Side-chain swaps in a nanobody against a DUF4440 protein

The target was a DUF4440 domain-containing protein from Betaproteobacteria: MTPPAGRGGADLAAQLLALETALQSQAVRADSARLAALLADEFVEFGSSGNRWTRAATLADLPEEQFCQRSISQFQVRWLADDAAFVTYHCLRHASAALPAGASWRSSLWKWRDGRWQMAFHQGTPIPG

The starting binder was a nanobody: QVQLQESGGGLVQPGGSLRLSCAASGFTISNYDMSWVRQAPGEGREWVSYIDRIFGTPYYARSVKGRFTIARDNVKNTLYLLMDSLKSDDTAVYYCARVDVDSPLKGIRVHWGQGTQVTVSS

A model of the two together, with the target as the first chain:
């Protein structure tokens, strides 16, 4: 399947890596409007404890969140449809005052909608230390 | 209504031992990542031991490895830190913490106890 022109064609991986990085950045997570713009209305994330996080729940929880630094590597992207991309990557959550560093494999579904990419799904699987 | 209550701190001589306890209420400790964190005078908080909920794997900071042991008693819903071979550098307020790391995209949330003082002094 040939990617549509203007939606990140040859640079799709660079675009989606930048968006994944922004979504996890302190600047975006401190700004509910910027975070909301990156999430599709139907956004769902499955947490590692079995919780289900909707877009509304994620935005409502922002005041309770303590930022933690992450590093993304092994980022891979493929088209699933003309308006949908699937990403996988390795993520290292850096150590903080309360816990050691931890790693996970991540997957996301991104949708092209209203002239921008919006995350529709995310899940991470913890890697044993 | 998450509550964590530490106890067992006190004054001890170098080379001595202490057992810290953290009684948890409002949640089941085996379902959450749990941490012992200390704060020495004039310093920030630093984790010293951690046990993850999924694998039950204990972790220790380099400065305490081989001397401290983290343990859970799921019947009493209590977390322990067994501290042996104590040194003056271990003097700190010790906090029990529940660490919520559920959402991979979000930051973390830490629920702190009130702390218990450990003083290692001759």
């Amino acid at each position: 399947m040939t990617p549509p022109a203007g939606r990140g064609g040859a640079d799709l991986a660079a675009q989606l890596l930048a968006l994944e990085t922004a979504l996890q950045s302190q600047a975006v997570r401190a700004d509910s409007a910027r975070l909301a713009a990156l999430l599709a209305d139907e956004f769902v994330e499955f947490g590692s404890s079995g919780n289900r996080w909707t877009r509304a729940a994620t935005l409502a929880d922002l005041p309770e969140e303590q930022f933690c630094q992450r590093s993304i590597s092994q980022f891979q992207v493929r088209w699933l449809a003309d308006d949908a991309a699937f990403v996988t990557y390795h993520c290292l959550r850096h150590a903080s005052a309360a816990l050691p560093a931890g790693a996970s494999w991540r997957s996301s579904l991104w949708k092209w909608r209203d002239g921008r990419w919006q995350m529709a799904f995310h899940q991470g699987t913890p890697i044993p230390g | 209504q998450v509550q964590l209550q530490e106890s067992g701190g006190g004054l001890v001589q170098p080379g001595g031992s202490l057992r810290l306890s953290c009684a948890a209420s409002g949640f089941t400790i085996s379902n959450y990542d749990m941490s012992w964190v200390r704060q020495a005078p004039g310093e920030g908080r630093e984790w010293v031991s951690y046990i993850d909920r999924i694998f039950g794997t204990p972790y220790y900071a380099r400065s305490v490895k081989g001397r401290f042991t983290i343990a859970r008693d799921n019947v009493k819903n209590t977390l322990y830190l067994l501290m042996d071979s104590l040194k003056s550098d271990d003097t700190a307020v010790y906090y029990c913490a529940r660490v919520d790391v559920d959402s991979p995209l979000k930051g973390i949330r830490v629920h702190w106890g009130q702390g218990t003082q450990v003083t290692v002094s001759s």

In the starting complex, the nanobody's CDR3 loop lay across target residues E45 to W53 and reached L23, D61, R70 and H122. CDR1, CDR2 and the framework met the target's A97–P100 loop, and CDR2 also touched target S48, S49, P126 and P128. All structures and binding changes here were computed by a model, not measured. Numbering is sequential along each chain and follows no antibody scheme.

Design 1. The binder swap D102Q replaced a CDR3 aspartate that lay against target G47 and hydrogen-bonded to S48, S49, N51 and W53. Predicted engagement of the target by this variant waned. The glutamine kept only a hydrogen bond to target N51. A short carboxylate probably suited the closely spaced donors of this turn better than a longer, neutral amide.

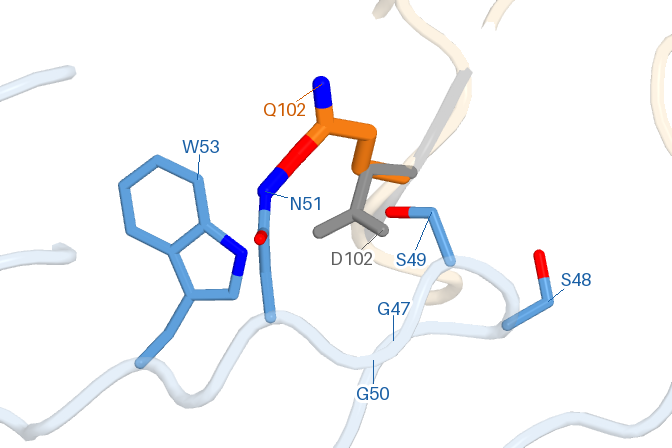
D102Q beside target G47–N51 and W53, with the old side chain in gray, the new one in orange and target residues in blue. Throughout, dashed lines are the polar contacts of just the one model drawn; the text follows the consensus of the predictions, so the two can differ.

Design 2. F55I/R109Y changed a CDR2 phenylalanine resting on target P128 and a CDR3 arginine that formed a salt bridge with target D61 and touched E64. With these swaps applied, computed binding went down. The isoleucine found no steady partner, while the tyrosine hydrogen-bonded to target E65. Losing either the ring contact or the positive charge beside an acidic stretch could have been responsible.

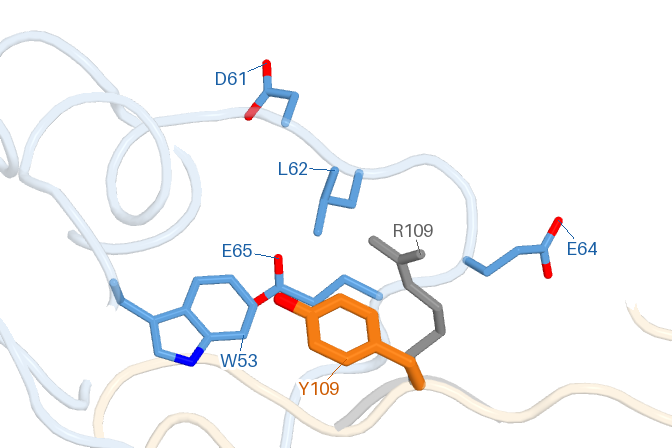
R109Y near target W53, D61, L62, E64 and E65.

Design 3. I54Y/D102W altered the CDR2 isoleucine touching target P126 and the aspartate bonded into the target's G47–W53 segment. With this pair, the modelled complex seemed far more loosely bound. The tyrosine kept target P126 and added a hydrogen bond to S48, but the tryptophan merely leaned on target W53. As in design 1, loss of the aspartate's network was a likely cause, though the swaps were not separated.

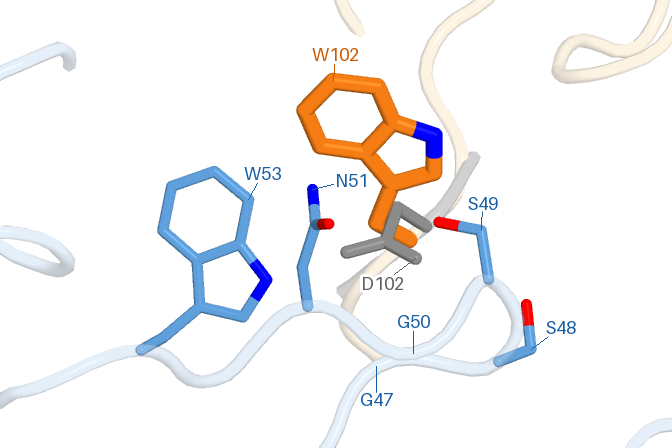
D102W beside target G47–N51 and W53.

Design 4. S103N/L105F changed a CDR3 serine that hydrogen-bonded to target E45 and touched W53, and a leucine nestled among target L23, Q24, F43, E45, M119 and H122. Following these swaps, the nanobody was predicted to bind more weakly. The asparagine still bonded to target E45, but the phenylalanine lost Q24, F43 and the backbone bonds to E45 and R70, gaining one to R29. The ring may have fitted poorly, or the larger residue at 103 may have strained the loop.

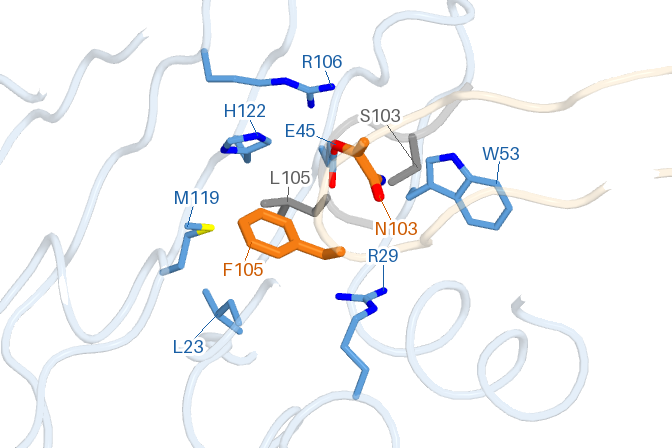
L105F and S103N among target L23, R29, E45, W53, R106, M119 and H122.

Design 5. V110A trimmed a CDR3 valine that sat against target A98. Given this swap, the model expected diminished binding. The alanine only grazed target Q66 and A98. Although binder W112 picked up A98, binder W47 lost its backbone bond to target A97 and its contact with A98 and L99, suggesting that the valine helped seat that loop against the framework.

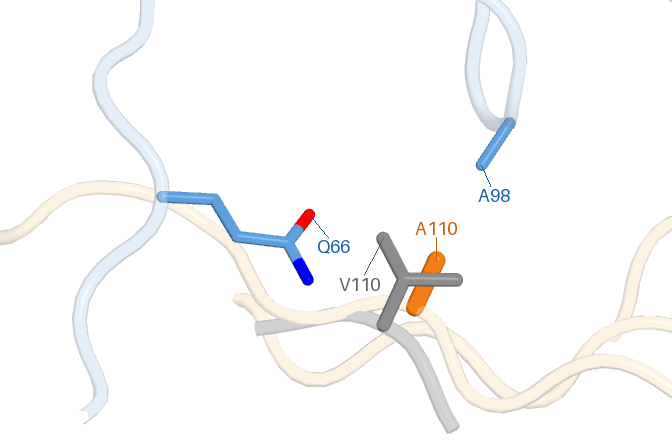
V110A near target Q66 and A98.

Design 6. Y59R/S103G, still on the starting sequence, replaced a CDR2 tyrosine touching target P100 and the serine contacting target E45 and W53. Predicted engagement of the target intensified, making this the best design so far, and both swaps were carried forward. The arginine kept target P100, while the glycine made little contact. Binder V37 now reached target A98, and binder F55 reached I127. Glycine may have let CDR3 settle more comfortably, but neither swap could be credited alone.

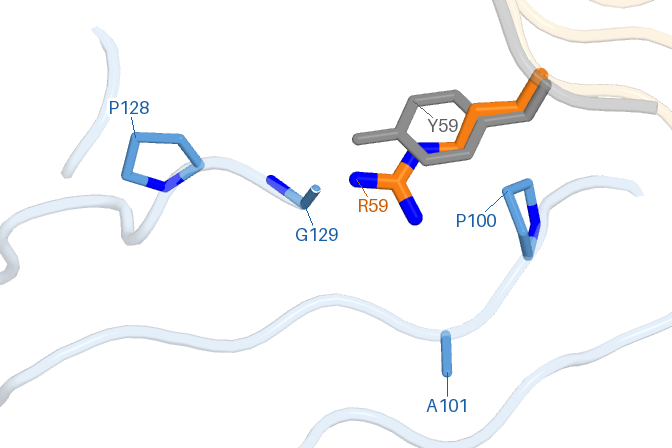
Y59R near target P100, A101, P128 and G129.

Design 7. V101T put a hydroxyl on a CDR3 residue that only brushed target S49 and L99. When it was applied, computed binding went up, and the swap joined the best design so far. The threonine made just as little contact, but binder D102 gained hydrogen bonds with target N51, and binder L105 traded target F43 for L62. The benefit was probably indirect, through the shape of the loop.

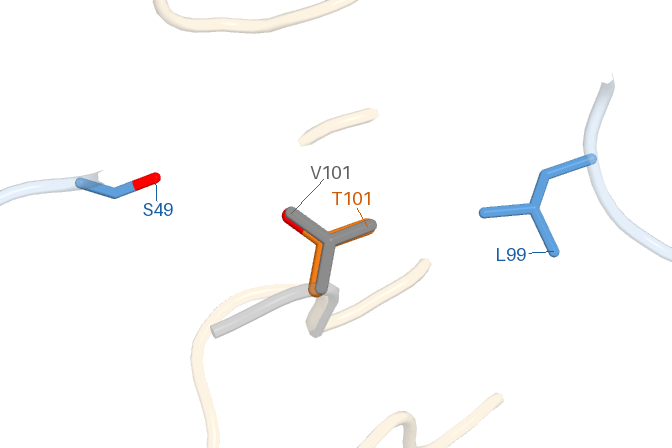
V101T near target S49 and L99.

Design 8. R53Y replaced a CDR2 arginine that hydrogen-bonded to the backbone of target S49. With R53Y, the modelled complex seemed more tightly bound, and this became the best design so far, on which the next swaps were made. The tyrosine lay against S49, binder D102 gained a hydrogen bond to that serine, and binder K106 gained one to target S48. Either the ring or the removal of a long, charged side chain could have helped.

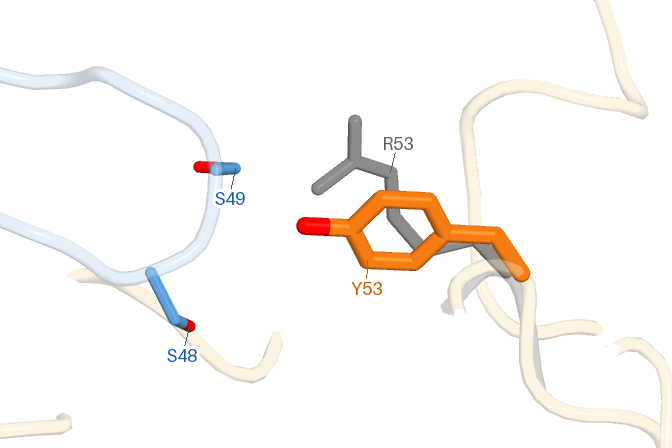
R53Y beside target S48 and S49.

Design 9. Y50S/F55P removed aromatic rings from CDR2, the tyrosine covering target L99 and P100 and the phenylalanine on target P128. Following these swaps, the nanobody was expected to bind more weakly than the best design so far. Neither replacement made appreciable contact, and the framework loosened its hold on target A97 and A98. Lost nonpolar packing was the simplest explanation, though proline may also have distorted CDR2.

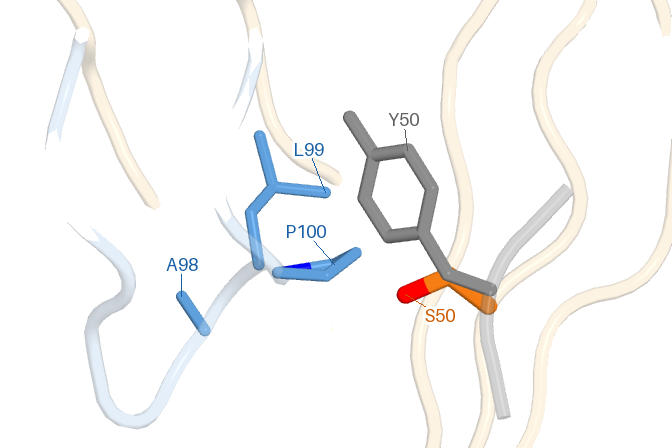
Y50S beside target A98, L99 and P100.

Design 10. S35F replaced the CDR1 serine that hydrogen-bonded to the backbone of target A98. Given S35F, the model expected diminished binding. The phenylalanine reached target L99 and P100, but the hydrogen bond was gone, and binder V37, Y50 and R59 lost contacts with the same loop. The ring apparently crowded neighbours that already fitted there.

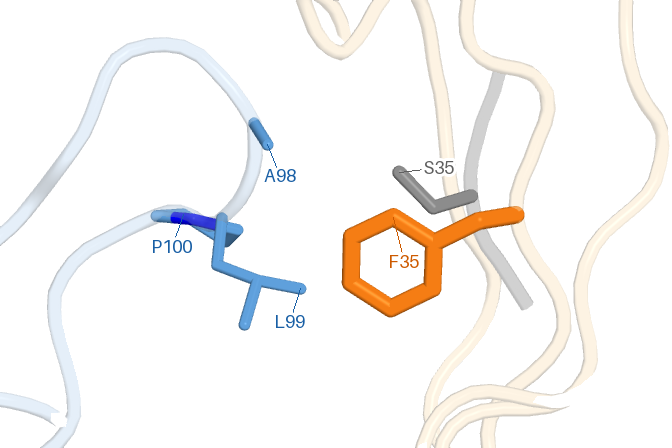
S35F beside target A98, L99 and P100.

Design 11. Y53S shrank the tyrosine lying against target S49. Predicted engagement persisted about unchanged, and the best design so far kept its tyrosine. The serine had no lasting contact with the target, so the ring appeared dispensable. The gain in design 8 therefore probably owed more to removing arginine than to adding tyrosine.

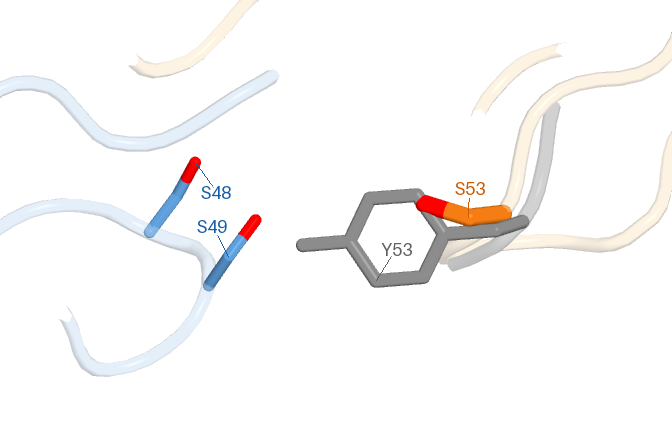
Y53S beside target S48 and S49.

Design 12. I108D put a charge in place of a CDR3 isoleucine that touched target C68 and R93 and paired its backbone with that of Q66. With the swap applied, computed binding went down sharply. The aspartate formed salt bridges with target R70 and R93, but the backbone pairing and nonpolar contacts disappeared. The ion pairs presumably could not repay those losses and the cost of stripping water from a carboxylate.

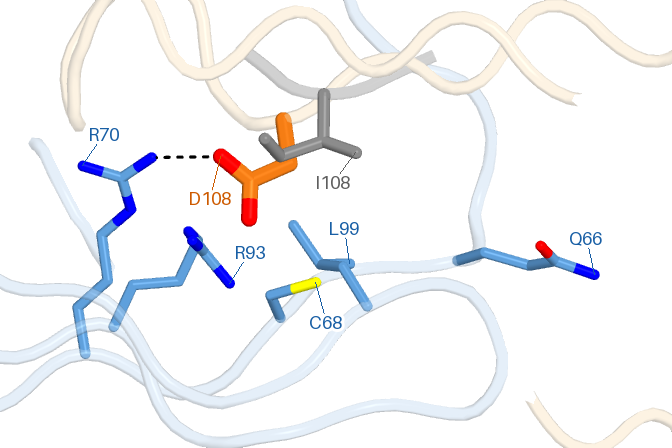
I108D among target Q66, C68, R70, R93 and L99.

Design 13. P104F replaced a CDR3 proline that had started against target E45, R106, H122 and G124 but, in the best design so far, rested on W53, T58 and D61. With P104F, the modelled complex seemed much more loosely bound. The phenylalanine lay among target Q24, R70, C91, R106 and H122 instead, and binder D102 lost contacts with target S48 as its hydrogen bonds rearranged. Housing the ring, without proline's backbone constraint, likely put the loop in a less favorable position.

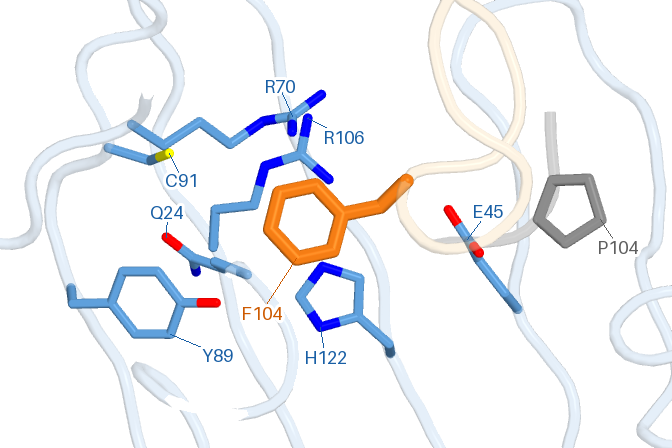
P104F near target Q24, E45, R70, C91, R106 and H122, with the previous binder superimposed on the new pose.

Design 14. R59Y/P104W changed the arginine that touched target P100 and bonded to the backbone of A101, along with the proline on target W53, T58 and D61. Following these swaps, the nanobody was predicted to bind far more weakly. The tyrosine kept only target P100, and the tryptophan lodged against target L23, Q24, R106 and H122. Binder D102 again lost contacts with target S48, suggesting the same problem as with P104F, although R59Y may have contributed.

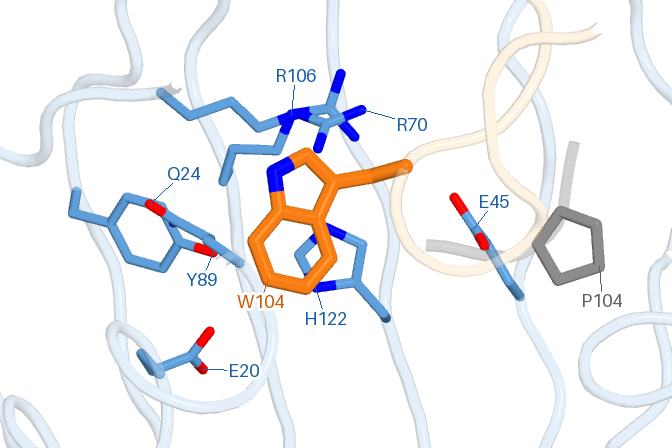
P104W near target Q24, E45, R70, Y89, R106 and H122, with the previous binder overlaid on the new pose.

Design 15. T101S/G103S changed CDR3 residues with little direct contact: the threonine brushed target L99, and the glycine skimmed E45 and W53. Given this pair, the model expected greatly diminished binding. Binder S101 scarcely reached target S48, while S103 recovered its bond to target E45 and its contact with W53. Those contacts did not explain the drop, but rearranged bonding at binder D102 hinted at a change in loop shape.

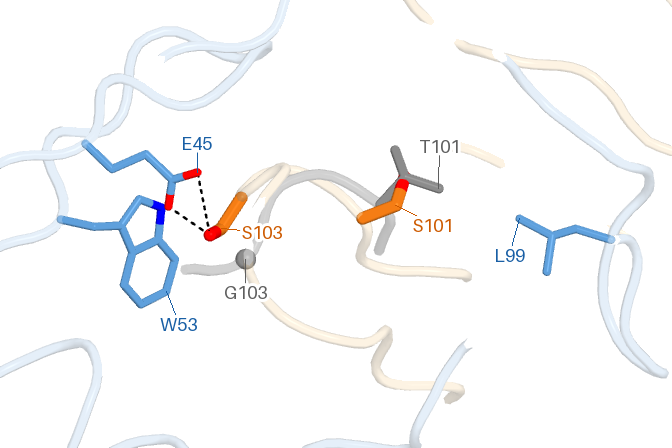
G103S and T101S near target E45, W53 and L99.

Design 16. R59Y/G103S restored the starting residues in place of the arginine at target P100 and A101 and the glycine near E45 and W53. Predicted engagement by this variant waned steeply. The serine again bonded to target E45, but the bond to A101 was lost and binder D102 shifted its contacts. This supported the value of the pair from design 6 without showing which member mattered more.

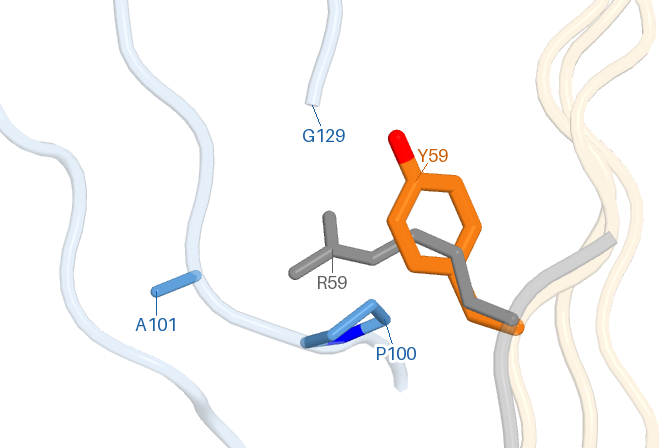
R59Y near target P100, A101 and G129.

Design 17. G103S/P104W changed the glycine near target E45 and W53 together with the proline on W53, T58 and D61. When both were applied, computed binding went down. The serine bonded to target E45, and the tryptophan contacted Q24, R70, C91, R106 and H122, much as phenylalanine had. A displaced loop was again plausible, though the contacts did not reveal why the loss was smaller than in designs 13 to 16.

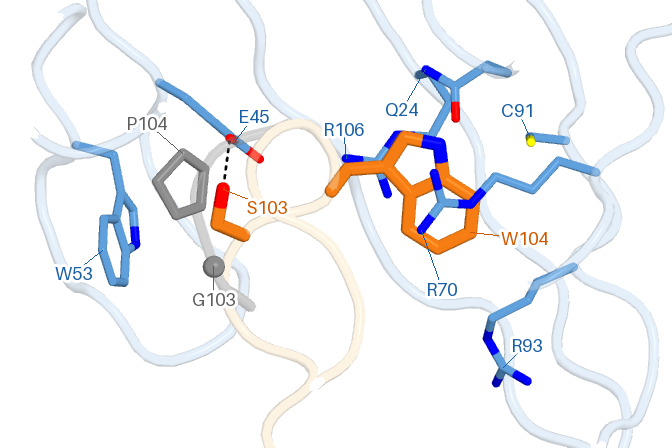
P104W and G103S near target Q24, E45, W53, R70, C91 and R106, with the previous binder superimposed on the new pose.

Design 18. S35T/Y50R altered the serine bonded to the backbone of target A98 and the tyrosine covering L99 and P100. Following these swaps, the nanobody was expected to bind more weakly. The arginine kept the tyrosine's partners, but the threonine lost the hydrogen bond, and binder V37 and W47 came away from target A98. An extra methyl in a tight space, or a charge against a nonpolar loop, could each have been the cause.

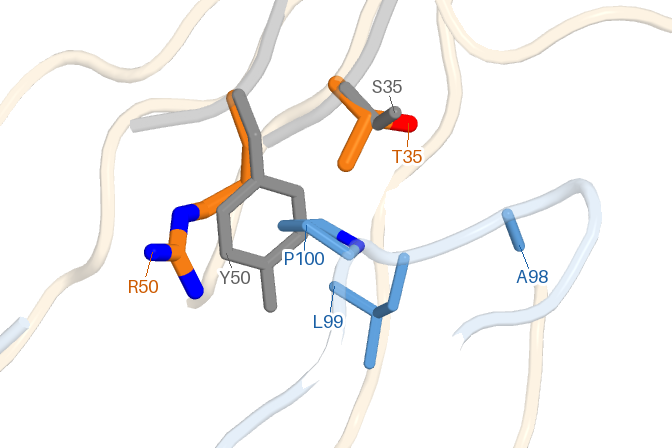
Y50R and S35T beside target A98, L99 and P100.

The best design overall was design 8, carrying R53Y/Y59R/V101T/S103G. It was predicted to bind far better than the starting nanobody, and its interface was modelled with confidence.

Its sequence was: QVQLQESGGGLVQPGGSLRLSCAASGFTISNYDMSWVRQAPGEGREWVSYIDYIFGTPRYARSVKGRFTIARDNVKNTLYLLMDSLKSDDTAVYYCARVDTDGPLKGIRVHWGQGTQVTVSS

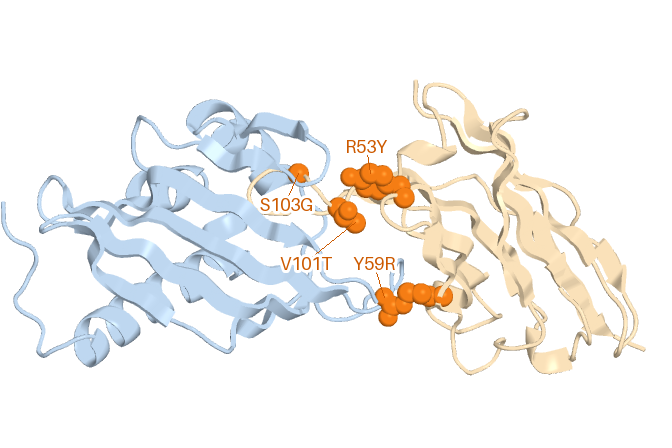
The whole final complex, with the target in pale blue, the binder in pale orange and side chains that differ from the start as orange spheres.

In the binder's CDR3, the predictions favored aspartate at 102 for the target's G47–S49 turn, proline at 104 against target W53, T58 and D61, and branched nonpolar side chains at 108 and 110, facing target C68 and A98. Threonine was preferred to valine at 101, apparently for loop shape. Glycine at 103, leucine at 105 and arginine at 109 also belonged to the favored loop, though their support came only from paired swaps.

Around the target's A97–A101 loop, the predictions favored a small hydrogen-bonding serine at binder position 35, leaving room for framework V37 and W47. Paired swaps also pointed to tyrosine at 50, arginine at 59 and, against target P128, phenylalanine at 55. Binder position 53 did about equally well with tyrosine or serine. The choices to avoid, by these predictions, were arginine at 53, bulky rings at 35 or 104, larger neutral residues at 102, an acid at 108 and alanine at 110, even where the swap brought new contacts of its own.